Engineer: The target is methylated-DNA--[protein]-cysteine S-methyltransferase from Porphyromonas macacae.

Target sequence: METLEIVGTTVKGYGNRLLLKQAVEYSIVNTKSGPLLCMFSSVGLLYTGFSRYKNDICIEDCKYLHLVRNDARGIKLFQSYCSGKPLNETLHLIGTAFSIEVWRHLLRIPCGHLVSYKELAQKTGNPKAVRATAHAVARNPVSIIIPCHRVIYSNGEKGKYHWGSQLKKEMIENELCGKCAILLLSGGNNQL

Starting minibinder: MMTVKEYVEKMNKELDEFLEKYGDLLDEEEKEEIKEIREIEIMYTVLEFTVLDYIKKEDKNEQ

The two are predicted to dock like this:
């Protein structure tokens, strides 16, 4: 995996306004682990997640977002990812300066390698900030591409994962065997 | 199921309660950072669920 271009955006006063006037492109990518939602701003890749695990919010008439579906974009992204090819996407990371720095360091963890939360905190220059580092890891907005599943406890316990502890275990095991963290389903329906 | 407004109110109330209980252990920069983190978390959640709701509506219109 070559170095990804990253644009970090800190949020001061943006709140829920940040994306109101943007066209947000989205992709639904079928994987063996479930449908994967990708979202793109005008800057680049904003979000990836297995959103079928979230179900609690009813959206009241949000007509102010400009949404465009483009499954080919997400499919190409993850085909390139699993093949070790350049992704041709910029990461658009929205977060605190500290969180963005943590996510940048996560990107440097190679496939098949594991890092502890303590080691990661040391790499960010804040060895005492282990809890804050773990908090930022848990809030990774670009799952898989930013490989938070590769972070474990110093005692070897894998810990929690936003998309489920079993999935984290499977992703780690796949990568230790030289496989991609996920398996794309060819020619399937792109549904959530 | 809660509305976006109810979700935002719930998350901000949780933050207010946290700061009321533990805020004396934090300096002003730490408090501001925690507030910023909550705002970003809310932004991503609202965005994600807006897109999911849009997808549901598009699927119904095509059926």
């Amino acid at each position: 995996m070559e170095t990804l271009e990253i644009v970090g955006t800190t949020v001061k006063g943006y709140g829920n306004r940040l994306l109101l006037k943007q066209a947000v492109e989205y992709s639904i990518v079928n994987t063996k682990s479930g449908p994967l939602l990708c979202m793109f701003s005008s800057v680049g890749l904003l979000y990836t997640g297995f959103s079928r695990y979230k179900n609690d919010i009813c959206i009241e008439d949000c007509k102010y977002l400009h949404l465009v579906r483009n499954d080919a974009r997400g499919i190409k992204l993850f085909q390139s990812y699993c093949s070790g090819k350049p992704l041709n996407e910029t990461l658009h990371l929205i977060g605190t300066a500290f969180s963005i720095e943590v996510w940048r360091h996560l990107l440097r963890i190679p496939c098949g390698h594991l890092v502890s939360y303590k080691e990661l905190a040391q790499k960010t220059g804040n060895p005492k900030a282990v809890r804050a580092t773990a908090h930022a890891v848990a809030r990774n907005p670009v799952s898989i591409i930013i490989p938070c599943h590769r972070v474990i406890y110093s005692n070897g316990e894998k810990g929690k994962y936003h998309w489920g502890s079993q999935l984290k275990k499977e992703m780690i095991e796949n990568e230790l065997c030289g496989k991609c963290a996920i398996l794309l389903l060819s020619g399937g329906n792109n549904q959530l | 199921m809660m509305t976006v407004k109810e979700y935002v109110e719930k998350m901000n109330k949780e933050l207010d309660e946290f700061l009321e209980k533990y805020g004396d252990l934090l300096d002003e920069e730490e408090k501001e950072e925690i507030k910023e983190i909550r705002e970003i978390e809310i932004m991503y959640t609202v965005l994600e669920f807006t897109v999911l709701d849009y997808i549901k509506k598009e699927d119904k219109n095509e059926q």

Analyst: All binding outcomes here are predictions drawn from computed structures of the complex, and neither structures nor outcomes are measured.

Engineer: Take the binder variant p.Met1His/p.Glu33Leu/p.Glu36Leu. Met1 lies against target Ile57 and Cys58, and both glutamates, in helix 2, touch target Thr96. How does it fare?

Analyst: The calculation strongly disfavors it, so the starting design remains the current lead. No reliable binding position emerges, and the blame cannot be divided among the mutations.

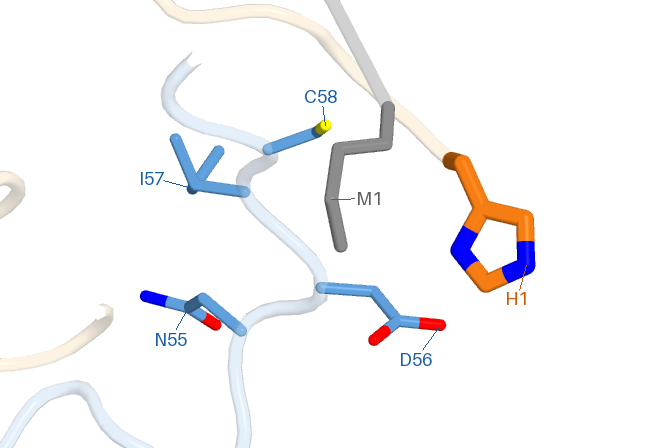
Binder p.Met1His near target Asn55, Asp56, Ile57 and Cys58, with the old side chain gray, the new one orange and target residues blue. Each close-up shows one of several predicted models, with close polar atoms joined by dashes; the text goes by what most predictions agree on, which may be fewer bonds.

Engineer: What about p.Tyr54Ile? This helix 2 tyrosine rests against target Tyr26 and Leu67.

Analyst: It is predicted to bind worse. Isoleucine keeps Leu67 but loses Tyr26, probably because it lacks the ring's reach. Binder Tyr44 also shifts its hydrogen bond from the backbone of target Ile94 to that of Leu46.

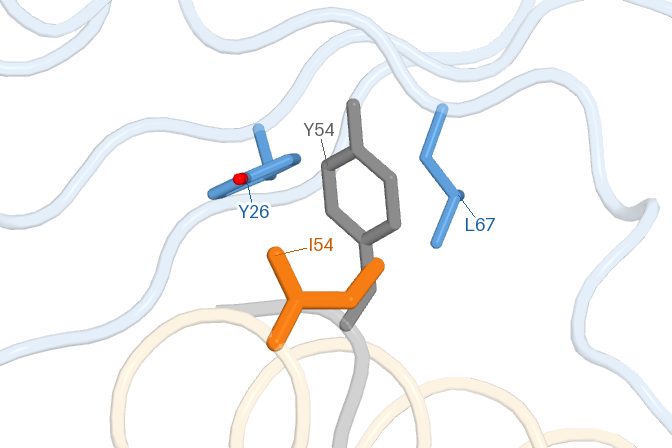
Binder p.Tyr54Ile with target Tyr26 and Leu67.

Engineer: In p.Glu41Ser/p.Tyr44Glu, Glu41 starts with a salt bridge to target Arg139. Tyr44 sits among target Leu46, Ile94 and Pro141, with that backbone hydrogen bond.

Analyst: Predicted binding is far worse, and the binder finds no credible placement. Putting a carboxylate in a hydrophobic site is a plausible cause, although the serine change is not separated from it.

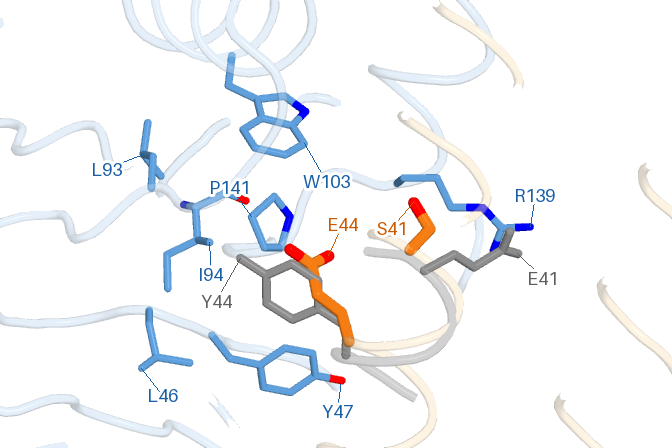
Binder p.Tyr44Glu and p.Glu41Ser with target Leu46, Ile94, Arg139 and Pro141.

Engineer: And p.Glu36Gln/p.Ile55Leu? Glu36 touches target Thr96, while Ile55, late in helix 2, meets target Tyr26 and Ile28.

Analyst: The calculation disfavors the pair. Both new residues keep those partners, and leucine adds target Leu192, so the contacts do not explain the result.

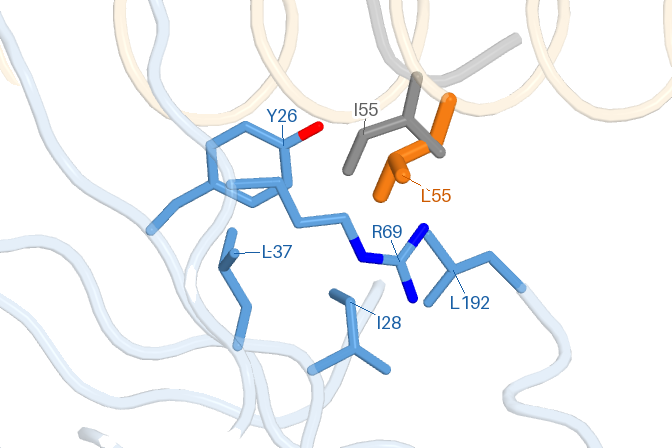
Binder p.Ile55Leu with target Tyr26, Ile28 and Leu192.

Engineer: Consider p.Tyr7Phe/p.Tyr44Phe/p.Leu52Tyr. Tyr7, in helix 1, leans on target Ile57, Tyr44 bonds to the target's Ile94 backbone, and Leu52 touches target Ser51.

Analyst: This variant is predicted to bind worse. Phe7 only grazes Ile57, while Tyr52 adds target Leu37. Phe44 keeps its hydrophobic neighbors but has no hydroxyl for the hydrogen bond. That may matter, though binder Met2 also loses a backbone bond to target Asp56.

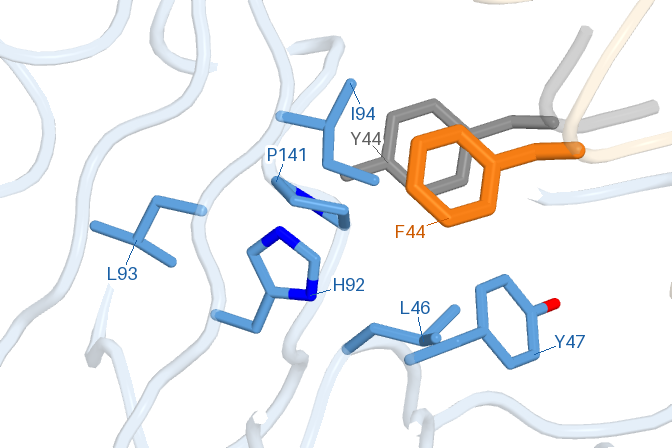
Binder p.Tyr44Phe with target Leu46, Tyr47, Ile94 and Pro141.

Engineer: How about p.Glu39Gln/p.Glu41Gln/p.Leu52Phe, all in helix 2? Glu39 brushes target Val11 and Gly13, Glu41 pairs with target Arg139, and Leu52 meets target Ser51.

Analyst: It is disfavored by the calculation. Gln39 reaches target Tyr14 and Phe52 adds target Leu37, but the salt bridge goes and binder Tyr44 again switches backbone partners. Both variants with a ring at 52 fare worse, which hints at a poor fit without isolating one.

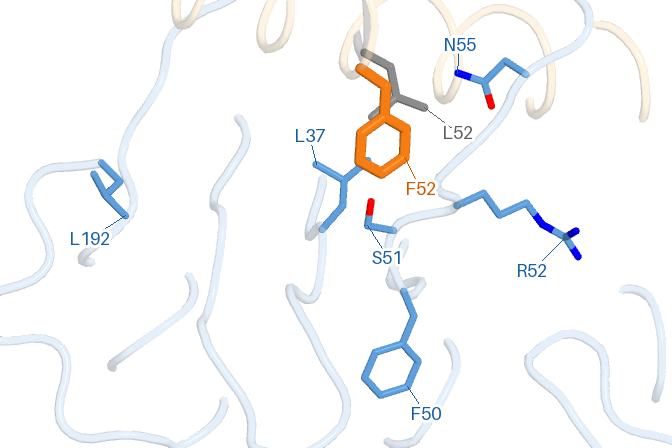
Binder p.Leu52Phe with target Leu37, Ser51 and Arg52.

Engineer: What does p.Glu48Asp do? This helix 2 glutamate hydrogen-bonds to target Tyr47 and Ser51.

Analyst: It is predicted to bind better and becomes the current lead. Aspartate keeps the Ser51 bond and still touches Tyr47. Farther away, binder Glu30 gains a hydrogen bond to the target's Arg131 backbone, Glu33 meets target Ala132, and Ile34 meets target Arg131. The same charge on a shorter side chain may let the whole helix seat better.

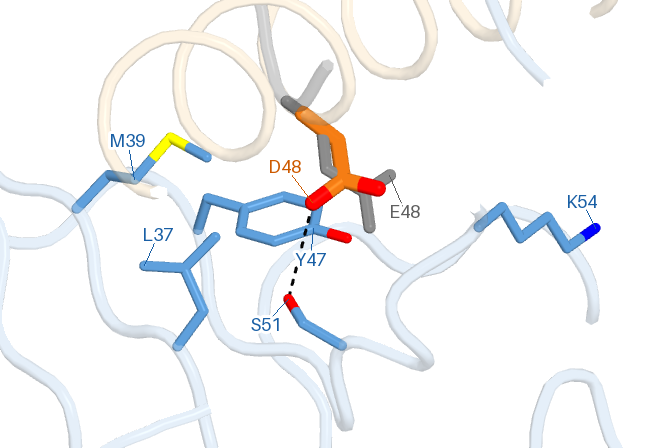
Binder p.Glu48Asp with target Tyr47, Ser51 and Lys54.

Engineer: On that lead, take p.Met43Trp. Met43, midway along helix 2, contacts target Gly15 and Ile94.

Analyst: The calculation disfavors it by a wide margin. Tryptophan keeps both partners and adds target Leu19, while binder Ile34 loses target Arg131. A rigid, bulky ring may fit poorly where flexible methionine adapts, though the contacts alone hardly account for so large a drop.

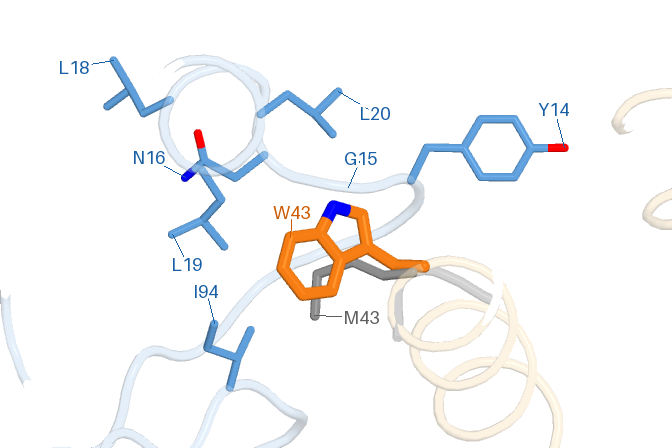
Binder p.Met43Trp with target Gly15, Leu19 and Ile94.

Engineer: In p.Tyr22Glu/p.Leu25Tyr, both sites are in helix 1. Tyr22 lies against target Arg131, which Leu25 only skims.

Analyst: Predicted binding is about the same, and the lead stays. Glu22 makes only faint contact, while Tyr25 settles against the arginine, so one ring may simply stand in for the other.

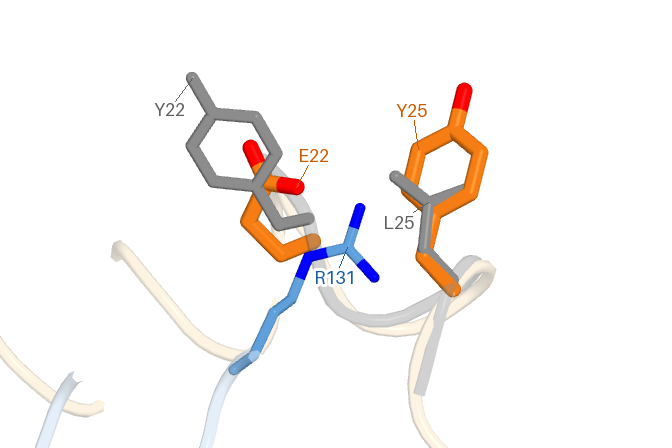
Binder p.Leu25Tyr and p.Tyr22Glu with target Arg131.

Engineer: What of p.Leu26Tyr/p.Glu41Ala/p.Asp53Ser? Leu26, in the loop between the helices, touches target Arg131. Glu41 bridges to target Arg139, and Asp53 rests on target Ile59.

Analyst: The calculation sees little difference, so these are not kept. Tyr26 and Ala41 retain their neighbors, and Ser53 lightly brushes target Ile57, Cys58 and Ile59. The salt bridge is gone, so it appears dispensable here, unless the other mutations compensate.

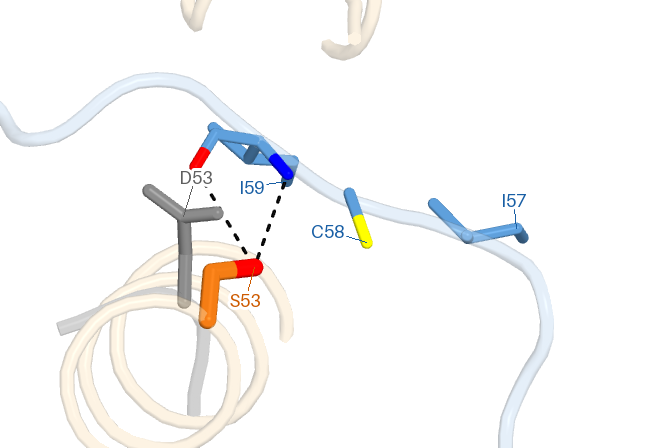
Binder p.Asp53Ser with target Ile57, Cys58 and Ile59.

Engineer: And p.Glu30Leu? Early in helix 2, Glu30 touches target Ala129 and Ala132 and hydrogen-bonds to the backbone of target Arg131 and Ala132.

Analyst: It is predicted to bind much worse, with no dependable arrangement of the complex. Those target residues lie at the start of a helix, where exposed backbone NH groups suit a carboxylate. Glutamate probably caps that helix, which leucine cannot do.

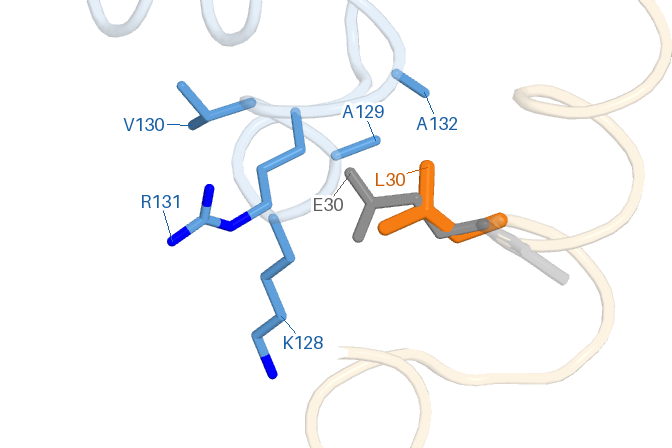
Binder p.Glu30Leu, laid onto the current lead's pose, with target Ala129, Val130, Arg131 and Ala132.

Engineer: Take p.Phe18Leu/p.Glu39Trp/p.Ile40Ser. Phe18, in helix 1, contacts target His135. Glu39 meets target Gly13, and Ile40 covers target Val11 and Gly95.

Analyst: This set is heavily disfavored, and the model cannot place it with confidence. Losing a ring, adding bulk beside a glycine, or making a hydrophobic contact polar could each contribute.

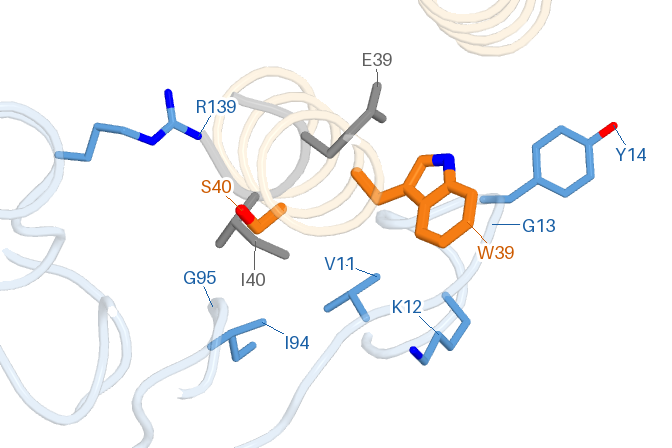
Binder p.Glu39Trp and p.Ile40Ser with target Val11, Gly13, Tyr14 and Gly95.

Engineer: How does p.Val46Gln/p.Lys56Trp compare? In helix 2, Val46 is just within reach of target Asn16, and Lys56 lies along target Tyr53 and Asn55.

Analyst: Far worse binding is predicted, and the docking is too uncertain to read. Tryptophan may crowd that target loop, or glutamine may disturb the binder's own packing, but neither is tested alone.

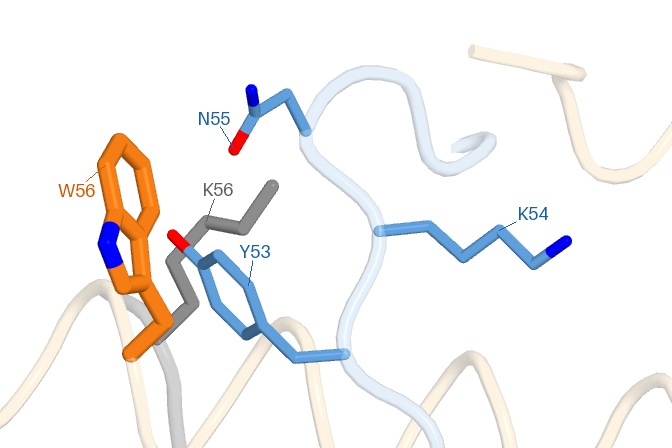
Binder p.Lys56Trp with target Tyr53, Lys54 and Asn55.

Engineer: What about p.Ile40Val/p.Phe49Arg/p.Asp53Ser? Ile40 touches target Val11 and Gly95, Phe49 lies on target Ile57 and Ile59, and Asp53 also meets Ile59.

Analyst: The calculation favors this variant, making it the current lead. Val40 stays against Gly95 and Ser53 against Ile59. Arg49 keeps both isoleucines and forms a salt bridge with target Asp56, despite the nearby positive charge of target Lys54. Its long stem and charged tip seem suited to this mixed surface, and removing the negative charge at 53 might help near Asp56. Still, Ser53 brought no net gain in its earlier combination, and no mutation earns the credit alone.

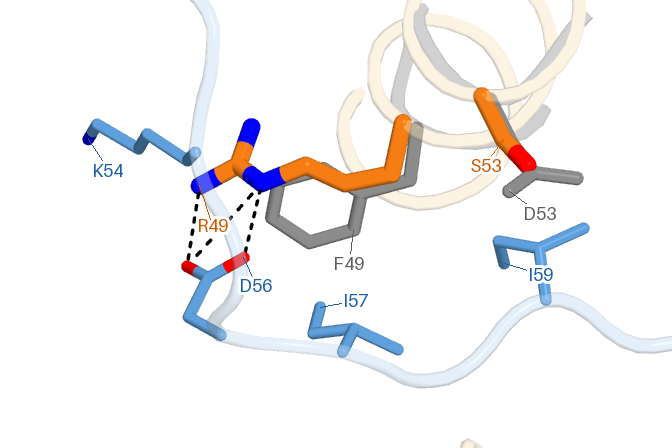
Binder p.Phe49Arg and p.Asp53Ser with target Lys54, Asp56, Ile57 and Ile59.

Engineer: On that lead, consider p.Phe18Tyr/p.Glu33Met. Phe18 contacts target His135, while Glu33 hydrogen-bonds to target Thr96 and touches target Phe98 and Ala132.

Analyst: The pair is predicted to bind better and is carried forward. Tyr18 stays on His135, and Met33 gives up the hydrogen bond but keeps Phe98 and Ala132. Binder Ile37 gains Ala132, and binder Arg38 now hydrogen-bonds to His135. Methionine may suit that nonpolar patch, though its effect is not separated from the tyrosine's. Leucine at 33 belonged to a strongly disfavored variant, so hydrophobicity there is no guarantee.

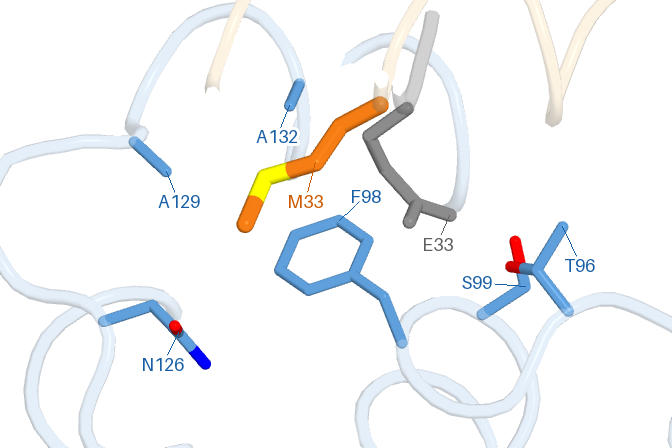
Binder p.Glu33Met with target Thr96, Phe98 and Ala132.

Engineer: Which design is best overall?

Analyst: That latest lead, carrying p.Phe18Tyr/p.Glu33Met/p.Ile40Val/p.Glu48Asp/p.Phe49Arg/p.Asp53Ser. It is predicted to bind far better than the start, with a confidently modeled interface.

Final sequence: MMTVKEYVEKMNKELDEYLEKYGDLLDEEEKEMIKEIREVEIMYTVLDRTVLSYIKKEDKNEQ

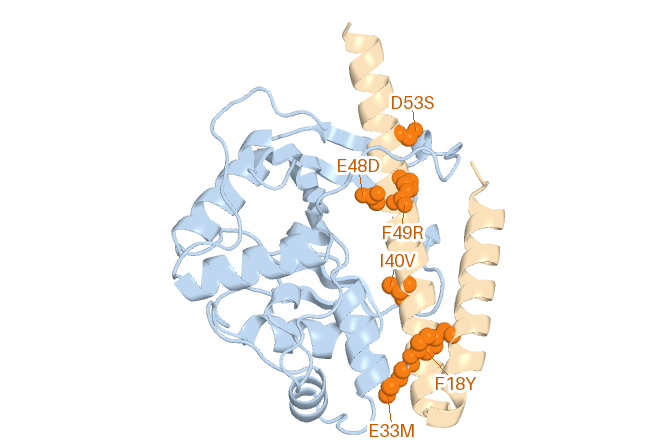
The whole final complex, with the target pale blue, the binder pale orange and side chains that differ from the start as orange spheres.

Engineer: So what does this target want from a binder?

Analyst: The predictions favor a long helix with nonpolar contacts and well-placed polar anchors. Single mutations give the clearest support to binder Glu30 against the target backbone at Arg131 and Ala132, a short acid at 48 by target Ser51, flexible Met43 by target Ile94, and Tyr54 against target Tyr26.

Combined mutations suggest, less firmly, Tyr44 bonding to the target's Ile94 backbone, Arg49 by target Asp56 with a small Ser53 nearby, Met33 by target Phe98, a ring at 18 on target His135, and a small hydrophobic residue at 40. Binder Ile37, Leu47 and Val51 add nonpolar contacts but remain untested.

The predictions argue against leucine at 30, tryptophan at 43 and isoleucine at 54, and more tentatively against a charge at 44 or rings at 52. Extra contacts alone are a poor guide, since several variants gain them and are still predicted to bind worse.